Nanobody changes at the surface of dihydroneopterin aldolase

The surface this nanobody covers on dihydroneopterin aldolase from Caballeronia fortuita is largely helical, with hydrophobic and acidic side chains lying side by side and loops at its edges. All structures here, and all verdicts on whether a change strengthens, weakens or maintains binding, are computed rather than measured.

Target sequence: MDIVYIEGLTGETVVGIDKSELHDPQTVRMSLAIGVATLRACATDRIEDTINYAAVREAIHVLLASHGVQLLEALAERIAQMVIADFGAQWVRVVLAKPAKFDDVDAVGVVIERRRRGANRDLGWIGRGYVVG

Starting nanobody: QVQLQESGGGLVQAGGSLRLSCAASGSTSGILLMGWYRQAPGKQRELVAVIYREGTKYADSVKGRFTISRDNAKNTVYLQMDSLRPEDTAVYYCNAQKIGRGGADYWGQGTQVTVSS

In silico complex, binder last:
Amino acid sequence: MDIVYIEGLTGETVVGIDKSELHDPQTVRMSLAIGVATLRACATDRIEDTINYAAVREAIHVLLASHGVQLLEALAERIAQMVIADFGAQWVRVVLAKPAKFDDVDAVGVVIERRRRGANRDLGWIGRGYVVG
Amino acid sequence: QVQLQESGGGLVQAGGSLRLSCAASGSTSGILLMGWYRQAPGKQRELVAVIYREGTKYADSVKGRFTISRDNAKNTVYLQMDSLRPEDTAVYYCNAQKIGRGGADYWGQGTQVTVSS
């Protein structure tokens, strides 16, 4: 399994259940590790053969602007499921944090991992030029 | 292999409305991100609105005045522009991105929107 990652992506979103959080955007910080069976771009040097992390970044900013959830856990789940469903990930780790409301805590956050159920191997390299059996 | 065709631009008085359309054709499988950008003379191209599935994001300068929408069956994105201001004068570009394997970024040729005071 090969991994593409996005480190330290920041964005603003309304999240949390506290009265001070209900209407005011907070800066969230996240990191994604995105697992695929094999990165064909390592051999082909073609953008089409890798995870388009620029598109992942843009999709995340749309989600941050338009999600309907209150908890960091739910937001992290939405991010994980988006990456699995739309970007061909077999596995993803999402680290998501926001500033804490406590003066003795810098930030609160979640780390979740999700795996695509029933994911297939990438067979593109075995394809037309190299038929097996 | 994706072609984008914009339409709906033109000249309009301040306070008026326009609706832009952008139809995607060709190899459109996997296009999940579509949006509108604009560029005024001498300025950088800036995001106006983007749609990804049911989610939308707008530039602060257009929130409440512009609405992006999408017909997934036709691979067409629309920008309804209300309460237009002279500052909205620009060339408006459609953008589409293929997601996943084979991801690529596609741009239309642009359509001029001119808002007169």
């Amino acid at each position: 399994m090969d991994i593409v990652y996005i480190e330290g992506l920041t964005g603003e979103t309304v999240v949390g259940i506290d009265k001070s959080e209900l209407h005011d955007p907070q800066t969230v910080r996240m990191s994604l590790a995105i697992g695929v069976a094999t990165l064909r771009a390592c051999a082909t040097d073609r953008i089409e053969d890798t995870i388009n992390y620029a598109a992942v970044r843009e999709a995340i900013h749309v989600l941050l602007a338009s999600h309907g959830v209150q908890l960091l856990e739910a937001l992290a789940e939405r991010i994980a499921q988006m990456v699995i469903a739309d970007f061909g990930a077999q596995w993803v780790r999402v680290v998501l944090a926001k500033p804490a409301k406590f003066d003795d805590v810098d930030a609160v956050g979640v780390v979740i991992e999700r795996r695509r159920r029933g994911a297939n191997r990438d067979l593109g390299w075995i394809g037309r030029g190299y038929v097996v059996g | 292999q994706v072609q984008l065709q914009e339409s709906g631009g033109g000249l309009v008085q301040a306070g008026g409305s326009l609706r832009l359309s952008c139809a995607a054709s060709g190899s459109t499988s996997g296009i999940l991100l579509m949006g509108w950008y604009r560029q005024a003379p001498g300025k950088q191209r800036e995001l106006v609105a983007v749609i990804y599935r049911e989610g939308t994001k707008y530039a602060d300068s257009v929130k409440g005045r512009f609405t992006i929408s999408r017909d997934n069956a036709k691979n067409t994105v629309y920008l309804q522009m209300d309460s237009l201001r002279p500052e909205d004068t620009a060339v408006y570009y459609c953008n589409a991105q293929k997601i996943g394997r084979g991801g690529a970024d596609y741009w239309g040729q642009g359509t001029q929107v001119t808002v007169s005071s």

Residues are numbered sequentially along each chain, not by an antibody scheme. Every change is in the binder, within its three binding loops (CDR1, CDR2 and CDR3). Each mutant is built from and compared with the running best, initially the starting nanobody.

1. Q: If the running best acquires L33→M and Y52→F, which way does binding move? A: Sharply downward, most likely. Beforehand, L33 in CDR1 rests against target A55 and E58, while Y52 in CDR2 lies on target A59, V62 and M82 and hydrogen-bonds to D86. The mutant cannot be placed reliably on the target. Phenylalanine lacks the hydroxyl for that bond, a plausible cause, though the flexible methionine may contribute.

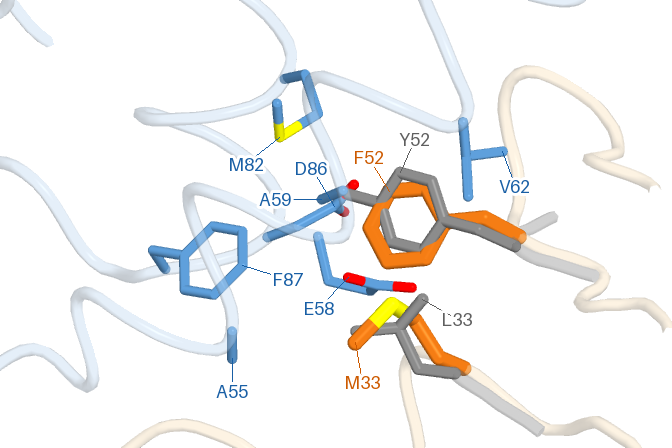
Y52→F and L33→M near target E58, V62 and D86, with old side chains gray, new ones orange and target residues blue. Here and below, any dashes link polar atoms that lie close in one sampled model; the description keeps to bonds found in a majority of the models.

2. Q: Are G55→Y and R101→Y a help, a hindrance or neither? A: A predicted help. In CDR2, G55 only grazes the target, whereas Y55 lies against target V62, L63 and H67 and hydrogen-bonds to R78. The binder's T56 backbone also gains a bond to target S66. In CDR3, R101 sits near the similarly positive target R40; Y101 instead contacts target V36, D49, T50 and I51 and bonds to the T38 backbone. Added packing and relieved repulsion may both count. This mutant becomes the running best.

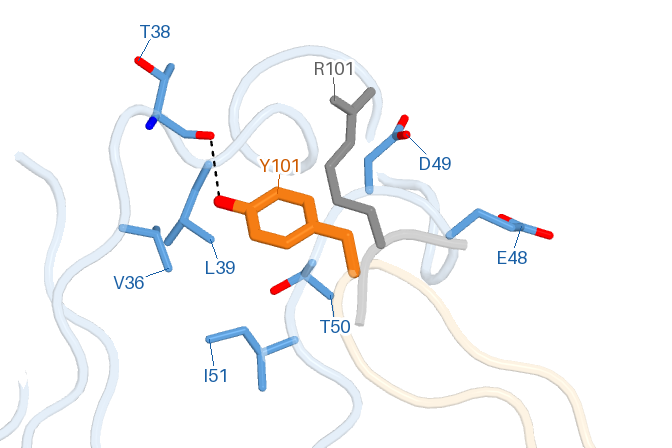
R101→Y beside target V36, T38, D49, T50 and I51.

3. Q: Do Y52→W and Y101→S favour or disfavour binding? A: They strongly disfavour predicted binding. The binder's Y52 fits against target A59, V62, M82 and D86, and its Y101 covers the target surface around T50. No dependable bound arrangement emerges for the mutant. Tryptophan may be too bulky to preserve the hydrogen bond to target D86, and serine is far smaller than the ring it replaces, but their effects cannot be separated.

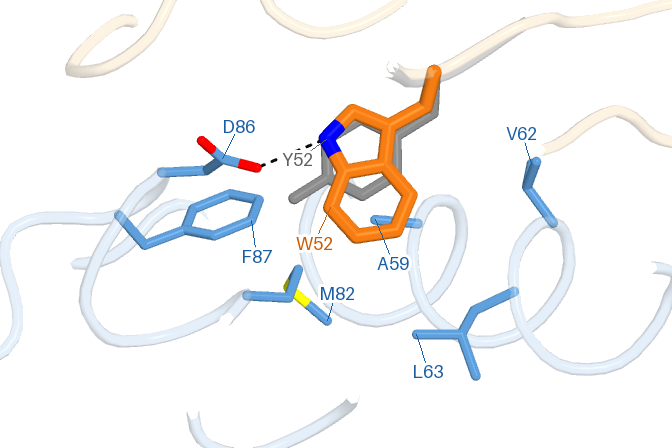
Y52→W among target A59, V62, M82 and D86.

4. Q: Suppose the running best takes on R53→H and I99→Y: where does binding go? A: Downward, by prediction. In CDR2, H53 still touches and hydrogen-bonds to target D86, but arginine's salt bridge is gone. In CDR3, Y99 keeps isoleucine's contacts with target A55 and F87 and adds A59 and D86, while binder G102 loses a backbone bond to target T50. Histidine is mostly uncharged, so the lost charge pairing may outweigh the extra packing.

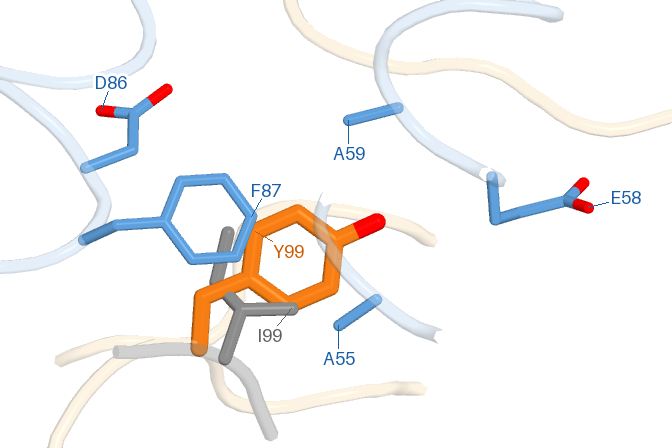
I99→Y beside target A55, A59, D86 and F87.

5. Q: What is the verdict on L32→K with D105→S: help, hindrance or neither? A: A help, as computed. In CDR1, K32 retains leucine's contact with target D86 and adds a salt bridge. Binder position 105 has no lasting contact before or after, and binder Y101 gains contact with target R40. Another positive partner for the aspartate seems the likeliest explanation, although neither change is tested alone. Both enter the running best.

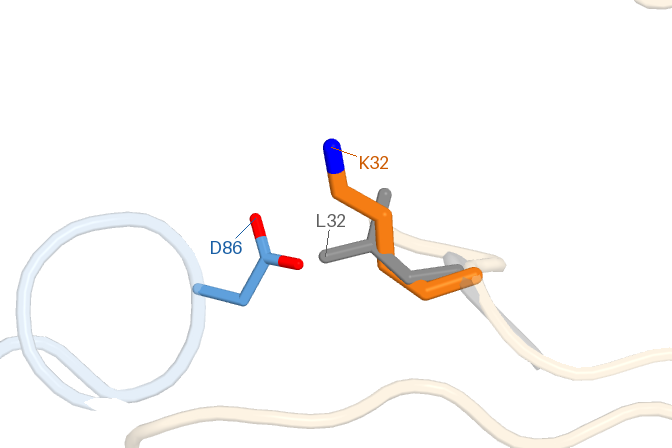
L32→K next to target D86.

6. Q: Is binding favoured or disfavoured by Y52→R and R53→H? A: Heavily disfavoured, the prediction says. The changes remove a ring lying on target A59, V62 and M82, its hydrogen bond to D86, and the salt bridge from binder R53. The mutant has no trustworthy placement, so its contacts are unknown. Arginine could in principle pair with an aspartate, but its charge probably suits this hydrophobic patch poorly.

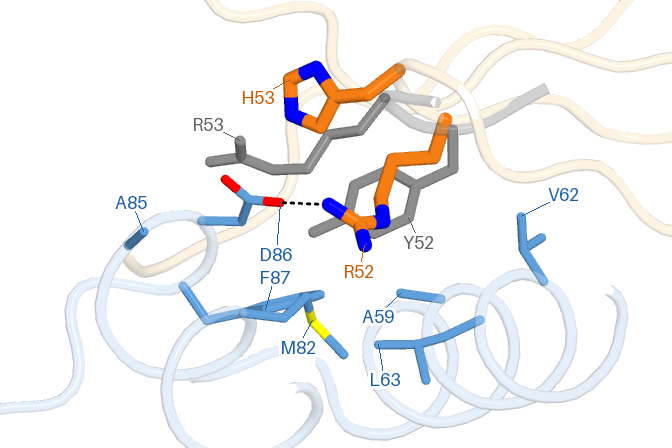
Y52→R and R53→H near target V62, M82 and D86.

7. Q: With Y52→R and Y55→R, in which direction would binding shift? A: Steeply downward, in the model. The two binder tyrosines cover a largely nonpolar target surface including V62, L63 and M82, and hydrogen-bond to target D86 and R78. No convincing complex is found with the arginines. Burying their charges may be costly, and binder R55 could also repel target R78.

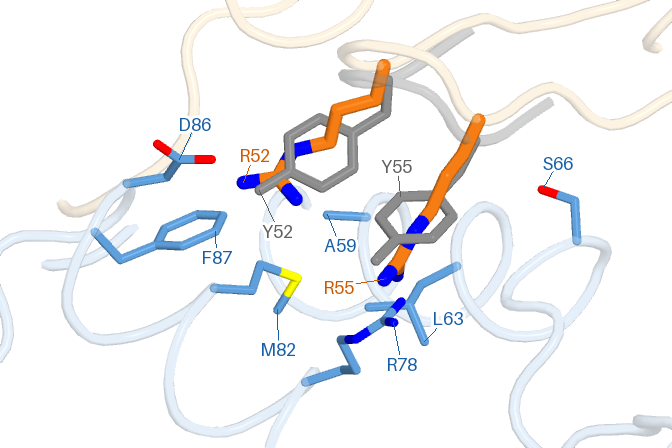
Y52→R and Y55→R, overlaid on the earlier design's pose, near target L63, R78, M82 and D86.

8. Q: Would K32→N and Y55→G help, hinder or do neither? A: They are predicted to hinder greatly. Neutral N32 only brushes target D86, without lysine's salt bridge. G55 gives up the ring's packing against target V62, L63 and H67 and its bond to R78. Binder T56 also loses its backbone bond to target S66. Both changes plausibly cost something, and a new contact between binder K57 and target H61 does not compensate.

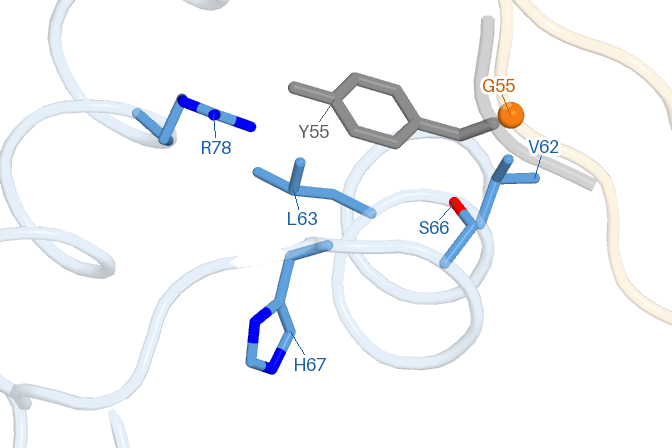
Y55→G beside target V62, L63, S66, H67 and R78.

9. Q: Do T56→I and Y101→I work for or against binding? A: Neither; predicted binding is about the same. Binder position 56 bonds to target S66 through its backbone, which isoleucine does too. I101 stays against target D49 and T50 but loses tyrosine's contact with R40 and its bonds to the R40 and D49 backbones. Those interactions therefore appear dispensable. The running best stays as it is.

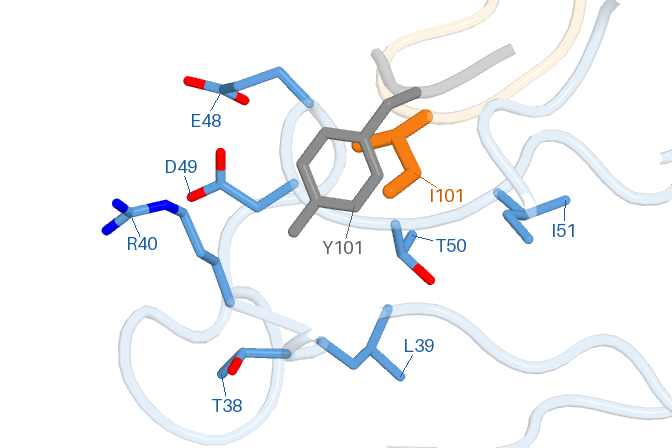
Y101→I near target R40, D49 and T50.

10. Q: If I99→Y and Y101→H enter the running best, which way does binding move? A: Upward, most likely. Y99 keeps isoleucine's contacts with target A55, D86 and F87 and also reaches A59. H101 gives up tyrosine's packing and hydrogen bonds, merely skimming target E48 and D49. The broader side chain at binder position 99 is the probable benefit, which would point to R53→H as the liability in mutant 4, though neither is isolated. Both changes here are carried forward.

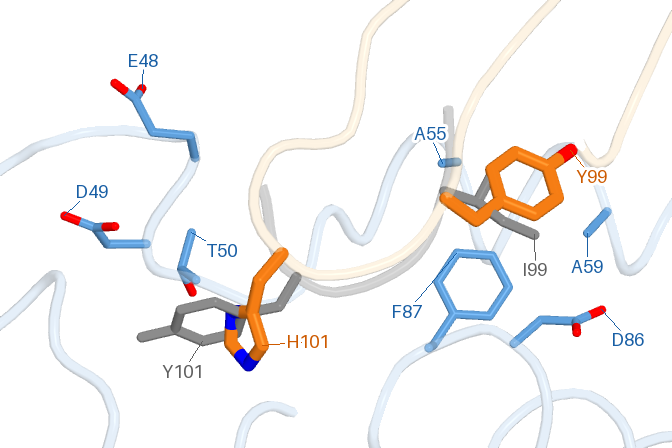
Y101→H and I99→Y with target E48, D49, A55, A59 and F87.

11. Q: Help, hindrance or neither: how do T56→I and Y99→H fare? A: A computed hindrance. I56 preserves the backbone bond to target S66. H99 still meets target D86 and F87 but no longer reaches A55 or A59, while binder Y37 gains a hydrogen bond to target E58. Since T56→I appears tolerated in mutant 9, the smaller, more polar ring is the likelier cause.

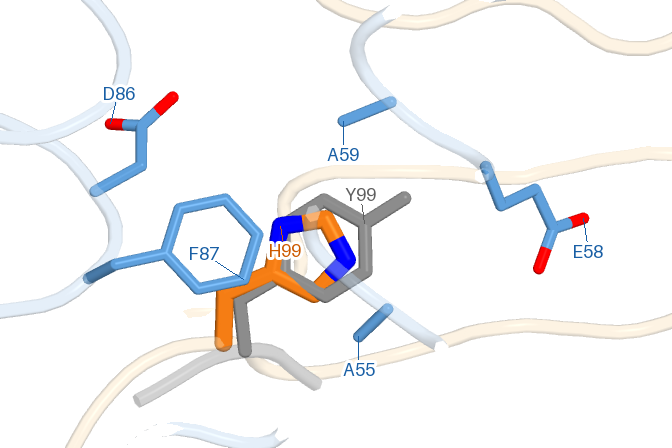
Y99→H beside target A55, A59, D86 and F87.

12. Q: Does the pair L33→Q and G102→Y favour or disfavour binding? A: It is predicted to disfavour binding severely. L33 rests against target E58, whereas Q33 makes only glancing contact with E58 and V62. In CDR3, Y102 exchanges glycine's faint touch on target E48 for a backbone hydrogen bond to N52. Losing leucine's nonpolar packing may be responsible, or a bulky ring may distort the loop.

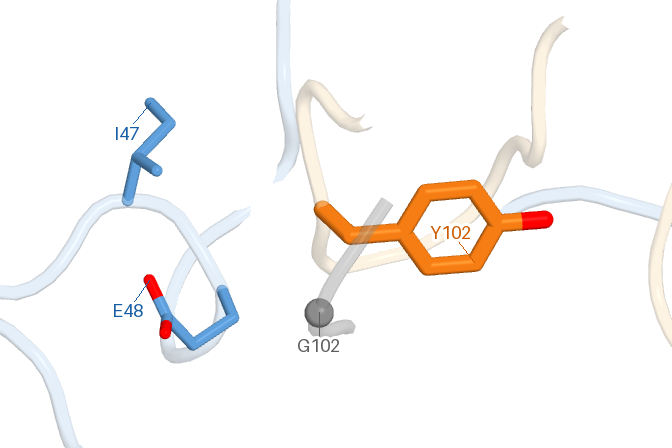
G102→Y near target I47 and E48.

13. Q: Were the running best to gain L33→S and Y99→G, where would binding head? A: Far downward, as modelled. S33 loses leucine's hold on target E58, and G99 keeps just a trace of contact with D86 where tyrosine spans target A55, A59, D86 and F87. The nanobody shifts, its Q97 losing a hydrogen bond to target E58 and its G102 gaining a backbone bond to target T50. Shrinking both side chains probably removes support that seats it on the helices.

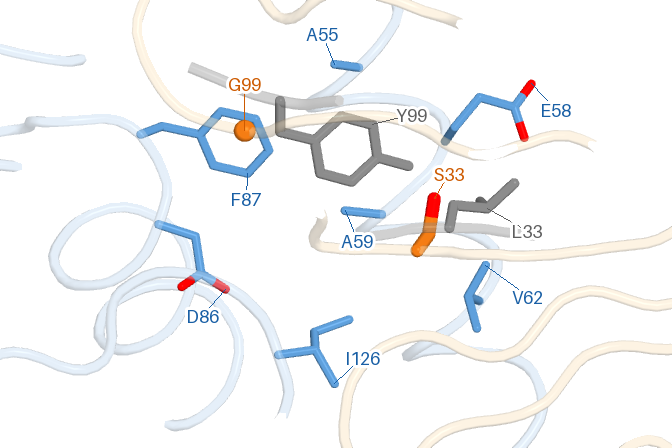
Y99→G and L33→S with target A55, E58, A59, D86 and F87.

14. Q: Are K32→A and G102→F a help, a hindrance or neither? A: A large hindrance, by prediction. A32 loses both lysine's contact and its salt bridge with target D86. F102 leans on target E48, which glycine scarcely reaches, but this does not rescue the mutant. The missing charge fits mutant 8, while trouble from an aromatic ring fits mutant 12, so either could contribute.

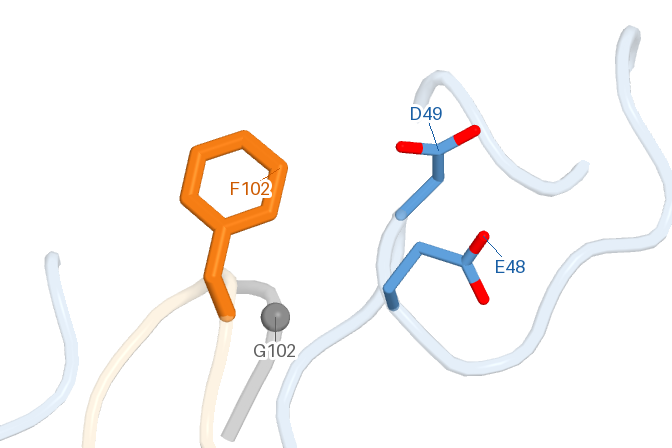
G102→F beside target E48 and D49.

15. Q: Would Y99→A with H101→Y favour or disfavour binding? A: It disfavours computed binding. A99 touches target D86 and F87 but leaves A55 and A59, although binder L33 now reaches the latter. Unlike the loosely engaged histidine, Y101 lies against target L39, R40, D49, T50 and I51 and bonds to the T38 backbone. The decline despite these gains suggests that a tyrosine matters more at binder position 99 than at 101.

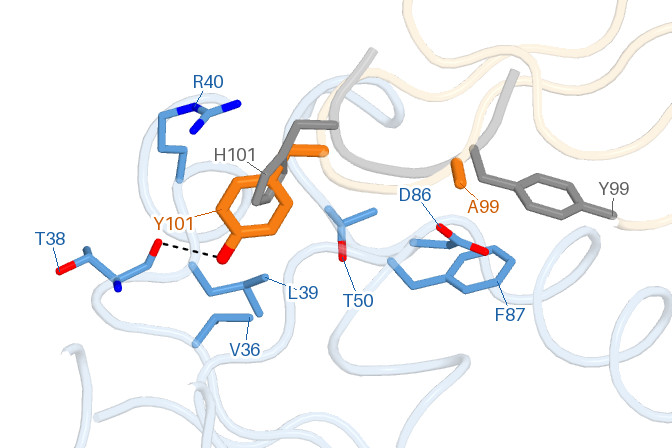
H101→Y and Y99→A with target T38, R40, T50, D86 and F87.

16. Q: If the running best acquires H101→N and G102→K, which way does binding move? A: Probably nowhere; the prediction stays flat. Like the residues they replace, N101 only skirts target E48 and D49, and K102 hardly meets E48, forming no salt bridge. This part of CDR3 seems peripheral, and glycine is apparently not essential at binder position 102. Neither change is kept.

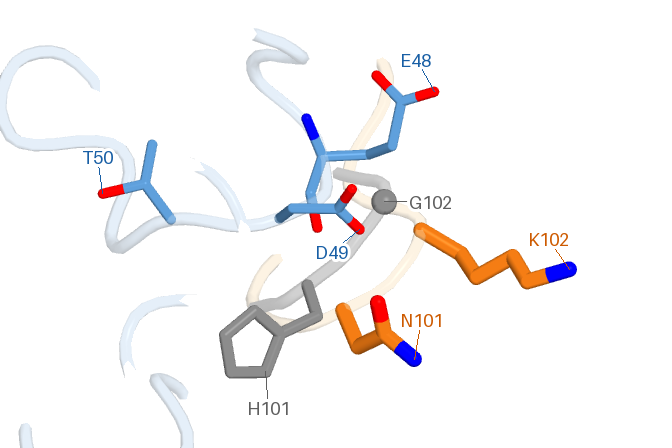
H101→N and G102→K near target E48, D49 and T50.

The overall best is mutant 10, which carries L32→K, G55→Y, I99→Y, R101→H and D105→S. It is predicted to bind far better than the starting nanobody, and its modelled interface is moderately confident.

Final nanobody: QVQLQESGGGLVQAGGSLRLSCAASGSTSGIKLMGWYRQAPGKQRELVAVIYREYTKYADSVKGRFTISRDNAKNTVYLQMDSLRPEDTAVYYCNAQKYGHGGASYWGQGTQVTVSS

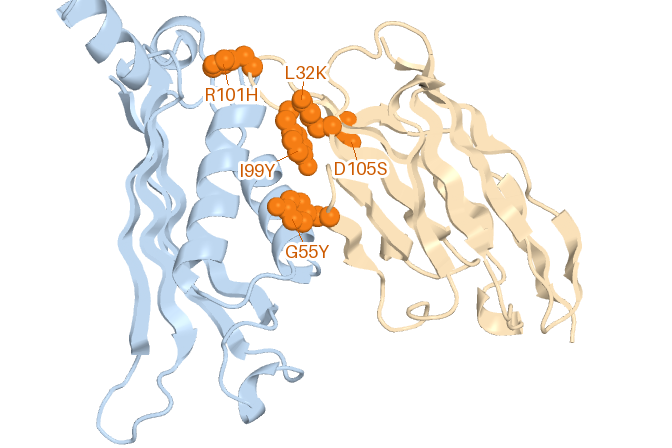
The whole final complex, with the target pale blue, the binder pale orange and side chains that differ from the start as orange spheres.

The predictions favour a binder that surrounds target D86 with complementary partners and covers the adjoining helical surface with aromatic rings. That means positive side chains at binder positions 32 and 53 for salt bridges, and tyrosine at 52, whose ring covers target A59, V62 and M82 while its hydroxyl can bond to D86. Tyrosine also suits binder position 55, against target V62, L63 and H67, and position 99, across target A55, A59, D86 and F87. Support comes from binder L33 and Q97 at target E58, binder V50 and K57 at target V62, and the binder's T56 backbone at target S66.

Binder position 101 accepts varied neutral side chains, and extra contacts there do not reliably pay. Because the changes come in pairs, individual roles remain inferences, but the predictions argue against replacing binder Y52, removing the charge at 32 or 53, shrinking the rings at 55 or 99, making 33 polar, or putting an aromatic ring at 102.